Q: What surface does this minibinder cover on its target, a serine aminopeptidase S33 domain-containing protein from Pseudomonas amygdali pv. photiniae?

Target: MSKLTNRLRLLTLRGTFMLASRILPGPTGRYLARRFVTPQAAGRAEAAAALSASADVQTGTLELNGIKICTYVWGDPSSQPYVLFSHGWSSYAMRFVGWVPLLRSMGYAVVGFDQPAHGLSSGDISHMPQFVEVLQQVGRHFGKPAAVIAHSLGASSIIFAQEEQWRGVPTGVC

Starting binder, 80 residues: MEIEVDEDGNITITKNGVTVIITKDTVFINISDEYIDKPEKFKLLKPPKNVFAIPVESEEELEEIVELIEEITGNSIEVV

A model of the two together, with the target as the first chain:
């Protein structure tokens, strides 16, 4: 998929959301539009519990547009090849934690992160263009991963992020 | 299971709601929701320069998958 085609798809998604908000005016329309961009809250408690039960994880924060993105690191991604977890809508990075022992035993570092309004990251709302921006920031910070394990919107967002550290993912496969 | 090779040499393997895309630089593994917390359902396979995971139901199926991928890629595959 070309860079221009991916850009047009993102602009179309943003435009569709803006039109839907204008077609449903007033308090009812604003309430419904906010529900589209608000992830389910249960994932925050689950992420906190999973972190509390985990060992050998180092947490950190990346900042993007006033939003604090919680990161999770096992091993040393600056000196080891690493595997990235990219979670989907209403999910969180620590859902992938069961993969860590296998990946670490093979000599990989592991990196996870929570999207805005998900897991332990700040923010009240999120949407796909923001997933893409965060993925780009994560890639700039940690470098290109050896592998990505992804789900749902977390996988789709990688396709749209191909302009930088994520270049090379075929868009016609699915 | 389906295996495709594109014009750039990227290999896509699709099986049981899992898509593995092997590029020159990075392996992308798109898994369905039911697999996120079930790594034990997967076998890790190690071509020379990377690693990927694919769900497997039996040792016979694993042998068939390894042989097929080795034939298509020309690479030796280590099962971890």
């Amino acid at each position: 998929m070309s860079k221009l085609t991916n850009r047009l798809r993102l602009l179309t998604l943003r435009g569709t959301f803006m039109l839907a908000s204008r077609i449903l005016p007033g308090p009812t329309g604003r309430y419904l539009a906010r529900r589209f961009v608000t992830p389910q809250a249960a994932g925050r408690a689950e992420a906190a519990a999973a972190l509390s039960a985990s060992a050998d994880v180092q947490t950190g924060t990346l900042e993007l547009n006033g939003i604090k993105i919680c990161t999770y690191v096992w091993g040393d991604p600056s000196s080891q090849p690493y595997v990235l977890f990219s979670h989907g809508w209403s999910s969180y990075a620590m859902r992938f934690v069961g993969w860590v022992p296998l990946l670490r035993s093979m000599g990989y570092a592991v990196v996870g992160f929570d999207q805005p309004a998900h897991g332990l990251s700040s923010g009240d709302i999120s949407h796909m263009p923001q997933f893409v921006e965060v993925l780009q920031q994560v890639g700039r910070h940690f470098g290109k991963p050896a592998a990505v394990i992804a789900h749902s919107l977390g996988a789709s967002s990688i396709i749209f992020a191909q302009e930088e550290q994520w270049r090379g993912v075929p868009t016609g496969v699915c | 299971m389906e295996i495709e090779v594109d014009e750039d040499g990227n290999i896509t393997i699709t099986k049981n709601g899992v898509t593995v895309i092997i590029t020159k630089d990075t392996v992308f593994i798109n898994i369905s929701d039911e697999y996120i917390d079930k790594p034990e359902k997967f076998k890790l396979l190690k071509p020379p320069k990377n690693v990927f995971a694919i769900p497997v139901e039996s040792e016979e199926e694993l042998e068939e998958i390894v042989e097929l991928i080795e034939e298509i890629t020309g690479n030796s595959i280590e099962v971890v």

A: It covers a strand, A147 to A150, a largely hydrophobic helical face from R95 to M106, and nearby loops. The binder's fourth strand pairs with that target strand. All structures and binding effects here come from calculation, not experiment.

Q: The starting binder is the template until a mutant beats it. Its I21 touches target P170, and its P39 rests against target G98 and W99. What does I21M+P39E do?

A: Computed binding goes down sharply. No reliable pose emerges, and either mutation could be responsible.

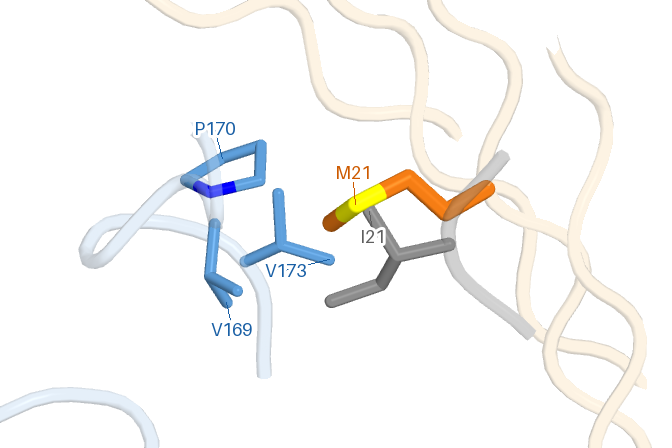
I21M overlaid on the template's pose near target V169, P170 and V173, with the old side chain gray, the new orange and target residues blue. These views use one predicted model apiece and draw its polar contacts as dashes; the text counts only contacts that most of the models share.

Q: And A53M+V80S, where A53 meets target W99 and V80 meets target M106?

A: The score is about level, so the template stays. Both contacts persist and M53 also reaches target I149, but binder N10 and V51 lose theirs, perhaps offsetting the gain.

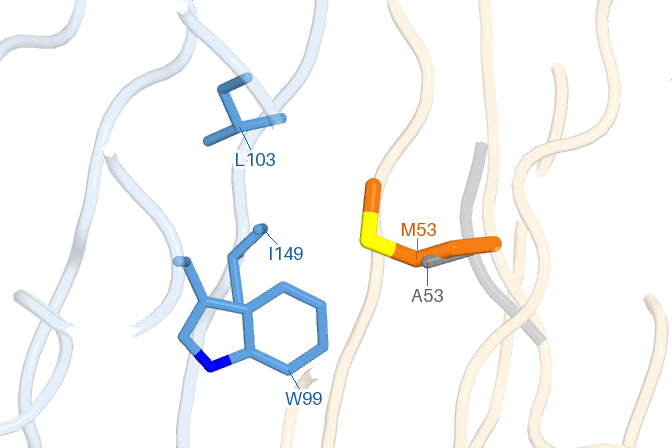
A53M with target W99, L103 and I149.

Q: I29 pairs with the backbone of target V148 and A150 and touches I149; L44 lies against target L102 and M106. What about I29M+L44M?

A: This is a better predicted binder and becomes the template. Those contacts remain, and M29 adds target W99, though binder T26 stops packing against target P145. Flexible methionines may fit this hydrophobic face more easily, but neither can be credited alone.

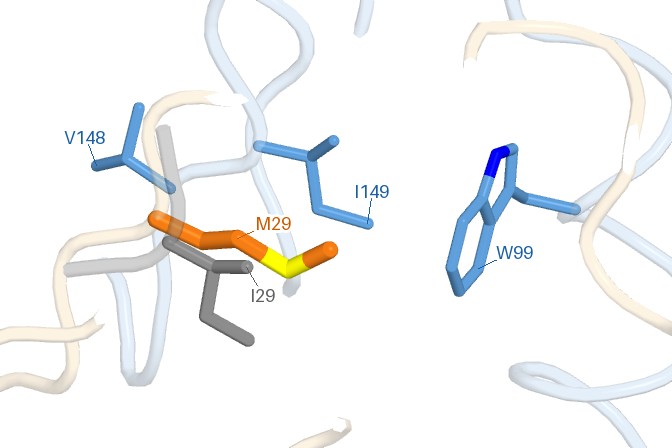
I29M, with the old binder overlaid on the new pose, beside target W99, V148 and I149.

Q: N30 now hydrogen-bonds to the backbone of target S152 and touches A155. How does N30D fare?

A: It underperforms in silico. D30 keeps A155 but loses the hydrogen bond, plausibly because aspartate lacks asparagine's amide donor.

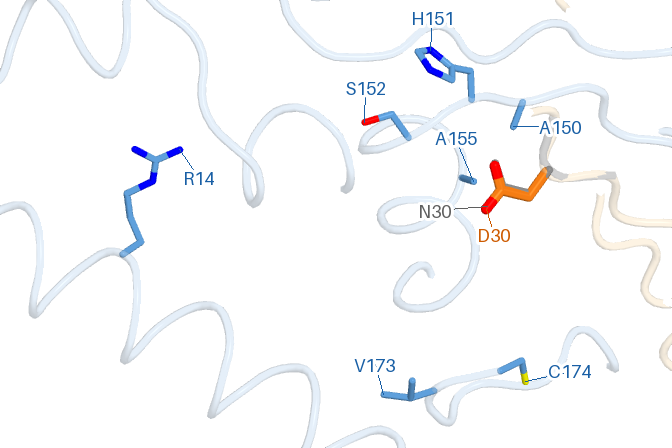
N30D among target H151, S152, A155 and V173.

Q: D6 has no stable target contact, while I36 nestles against target R95, F96 and H151 and bonds to W99 through its backbone. What follows from D6I+I36N?

A: The mutant is expected to be a much weaker binder, with no dependable pose. Placing a small polar group among aromatic rings is a likely cause, though D6I may contribute.

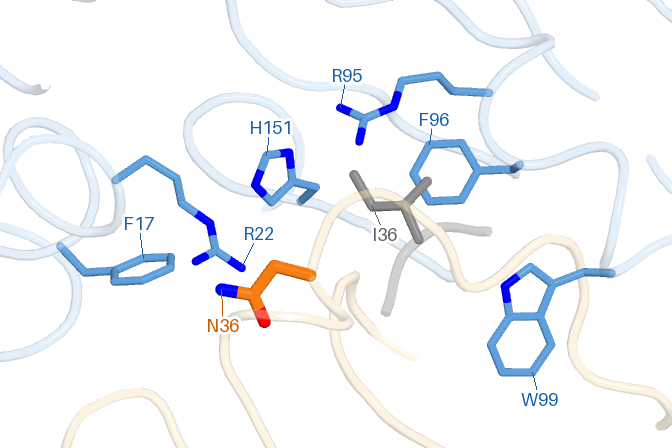
I36N overlaid on the template's pose, with target R95, F96, W99 and H151.

Q: K49 is a loop residue without a lasting target contact. What about K49G?

A: It is inferior by the score. G49 makes no lasting contact either, so the interface offers no explanation; glycine may loosen the loop.

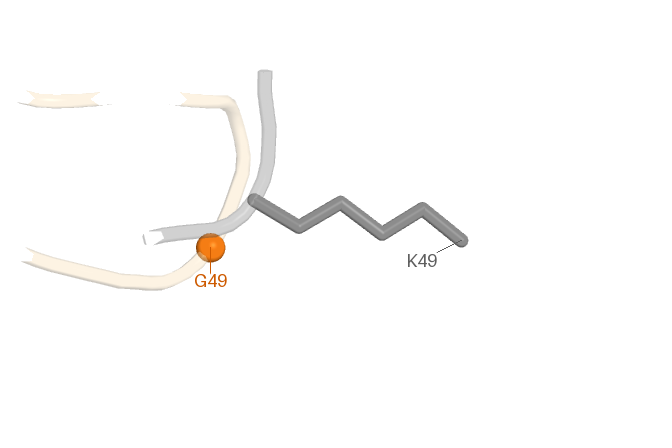
K49G, with no target residue near enough to draw.

Q: And E4G, in the first strand, where E4 has no regular partner on the target?

A: Computed binding goes down. G4 finds no partner, and binder D33 even gains a backbone hydrogen bond to target R95. Glycine's poor fit to strands may be the cost.

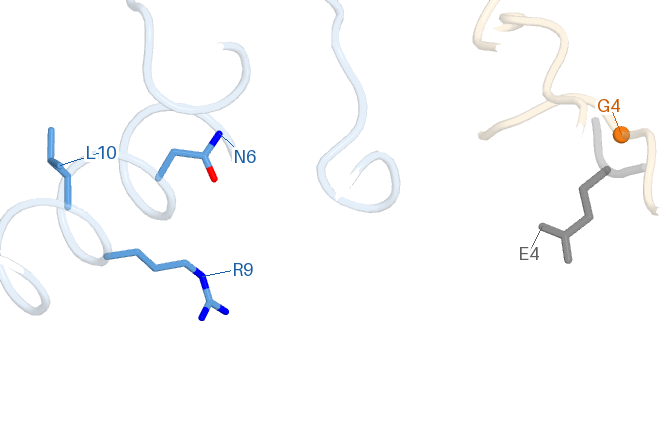
E4G near target N6, R9 and L10.

Q: V27 makes backbone hydrogen bonds with target A146 and V148. What happens with V27F?

A: It is a poorer predicted binder. F27 keeps the pairing and touches target A147, but the pose shifts. Despite some new packing, binder D25 loses its salt bridge to target K144, and binder T26 its hydrogen bond to target P145. The ring is probably too bulky here.

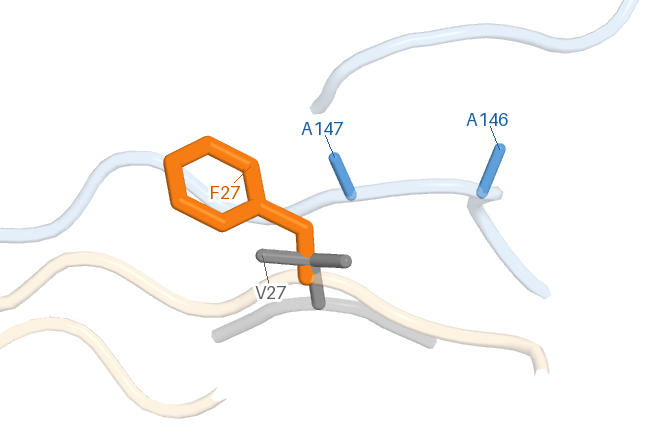
V27F beside target A146 and A147.

Q: Neither E7 nor E34, both in loops, consistently touches the target. What does E7R+E34D do?

A: Computed binding is essentially unchanged, and the template stands. Neither new residue engages the target, and both remain charged, which probably suits exposed loops.

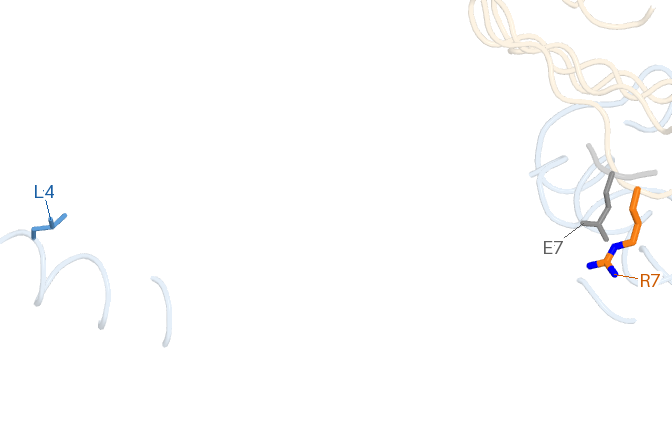
E7R near target L4.

Q: T14, in the second strand, also lacks a stable target contact. What about T14V+E34L?

A: It underperforms badly in silico. Neither replacement settles against the target, so contacts don't explain the drop. Exposed hydrophobic groups might be unfavorable, but the two effects cannot be separated.

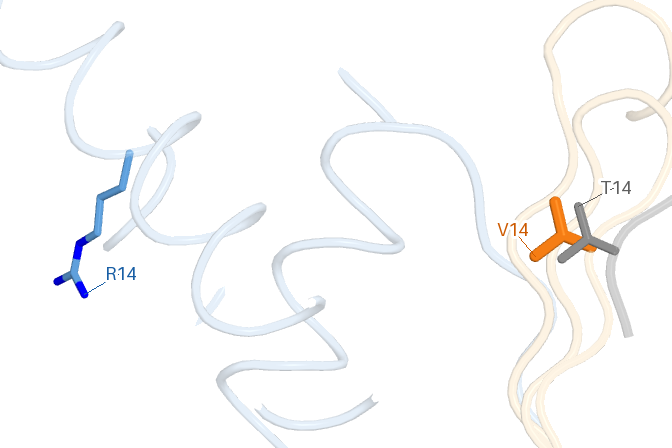
T14V near target R14.

Q: Back to P39, against target G98 and W99: how does P39R do?

A: It is a far poorer predicted binder, and no trustworthy pose is found. Proline may both shape the loop and fit snugly against the tryptophan. That would also account for the earlier mutant containing P39E.

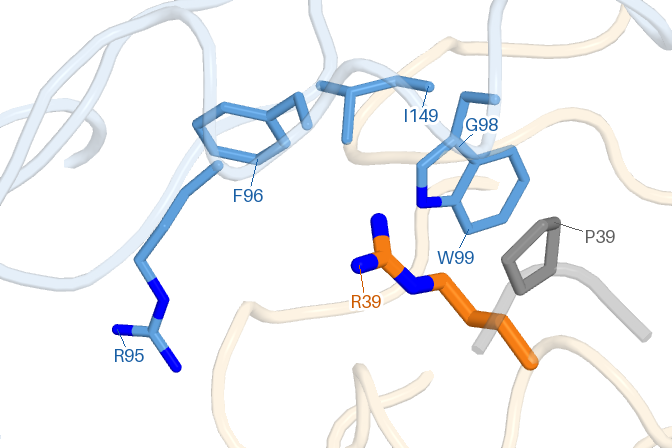
P39R overlaid on the template's pose, with target R95, G98 and W99.

Q: M29 touches target W99 and I149 while pairing with V148 and A150. What about M29H?

A: It outperforms in silico and takes over as the template. H29 gives up W99, keeps I149 and the pairing, and adds a hydrogen bond to the backbone of target V148. Binder T26 regains its packing on target P145. The new bond likely matters more than reaching W99 from here.

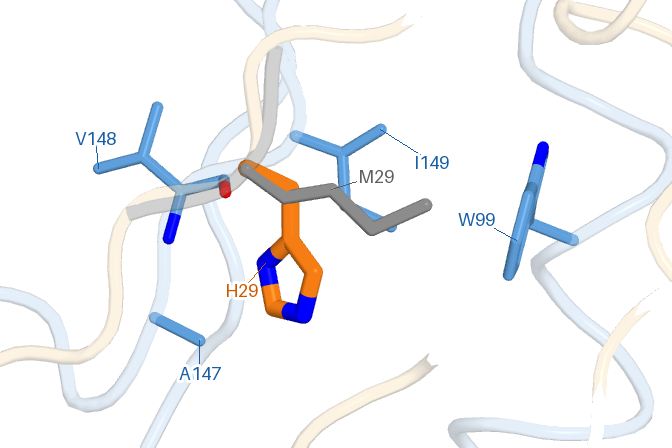
M29H with target W99, A147, V148 and I149.

Q: I36 still sits against target R95, F96 and H151, with its backbone bond to W99. And I36W?

A: It is expected to be a weaker binder. W36 keeps those contacts, but binder D33 trades its salt bridge with target R95 and its packing on H151 for a hydrogen bond to H151. The large ring seems to disturb its neighbor.

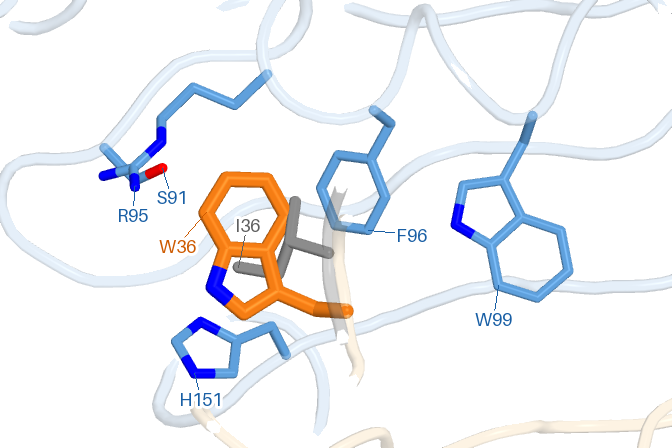
I36W with target R95, F96, W99 and H151.

Q: D37 only grazes target R95. What does D37G do?

A: The score hardly moves, so it is not kept. G37 grazes R95 too, suggesting the aspartate adds little.

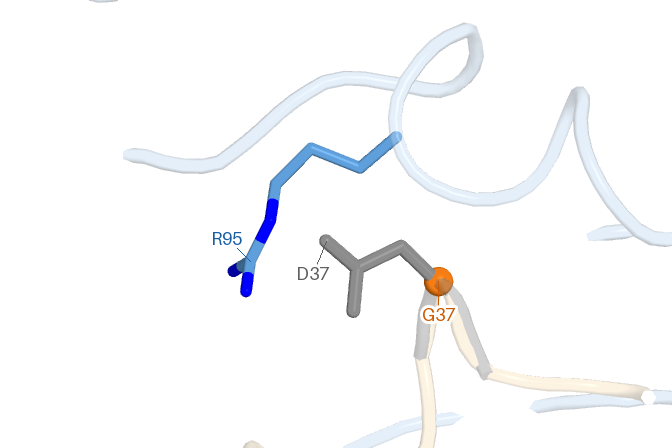
D37G beside target R95.

Q: D25 forms a salt bridge with target K144; D33 forms one with target R95 and touches H151. What about D25Q+D33W?

A: Computed binding goes down steeply. Q25 loses its hold, W33 lies against target S91, R95 and H151, and the pose shifts, pulling binder I21 off the target. Binder D37 picks up a salt bridge to R95, apparently too little to replace the original charge pairs.

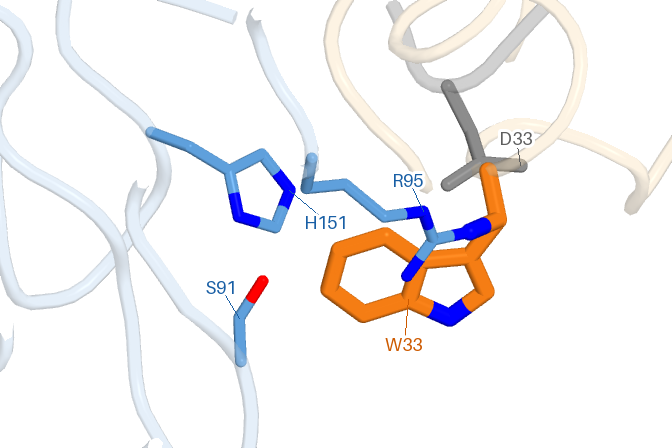
D33W with target S91, R95 and H151.

Q: And D33P, changing only the residue facing target R95 and H151?

A: It is inferior by the score. P33 merely brushes both, and the salt bridge is gone. As with the tryptophan, losing the negative charge is a likely reason, though proline may also strain the loop.

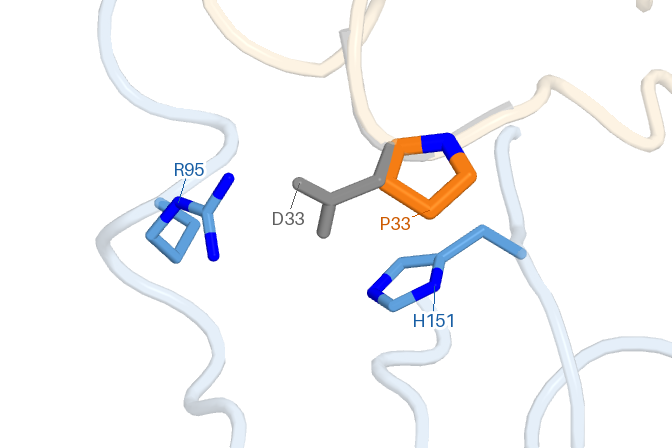
D33P with target R95 and H151.

Q: Which design comes out best overall?

A: The starting binder with I29H+L44M. It is a far better predicted binder than the start, with a confidently modelled interface.

Its sequence: MEIEVDEDGNITITKNGVTVIITKDTVFHNISDEYIDKPEKFKMLKPPKNVFAIPVESEEELEEIVELIEEITGNSIEVV

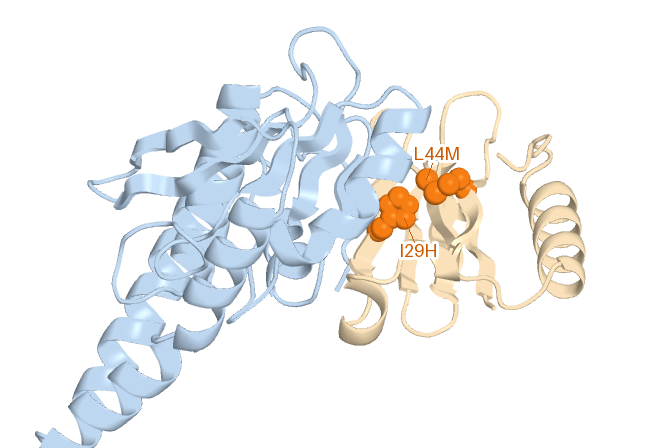
The final complex, target pale blue and binder pale orange, with side chains that differ from the start as orange spheres.

Q: What does this target want from a binder?

A: The predictions favor backbone pairing from binder positions 27, 29 and 31 to target A146, V148 and A150. Along that strand they prefer a compact valine at 27, a hydrogen-bonding histidine at 29 and a neutral amide at 30. Aspartates at 25 and 33 flank it, facing target K144 and R95, with firmer evidence for 33.

Against the target's helical face, they favor a medium-sized hydrophobic residue at 36 and proline at 39. Binder F42 and M44 cover target W99, L102 and M106, and binder F28 meets target V148, I158, W166 and V169, though none of these is tested alone.

They disfavor bulky rings at 27 and 36, charge at 30 and 39, and loss of the acid at 33. Even without direct target contacts, glycine at 4 or 49 and the hydrophobic pair at 14 and 34 lower computed binding.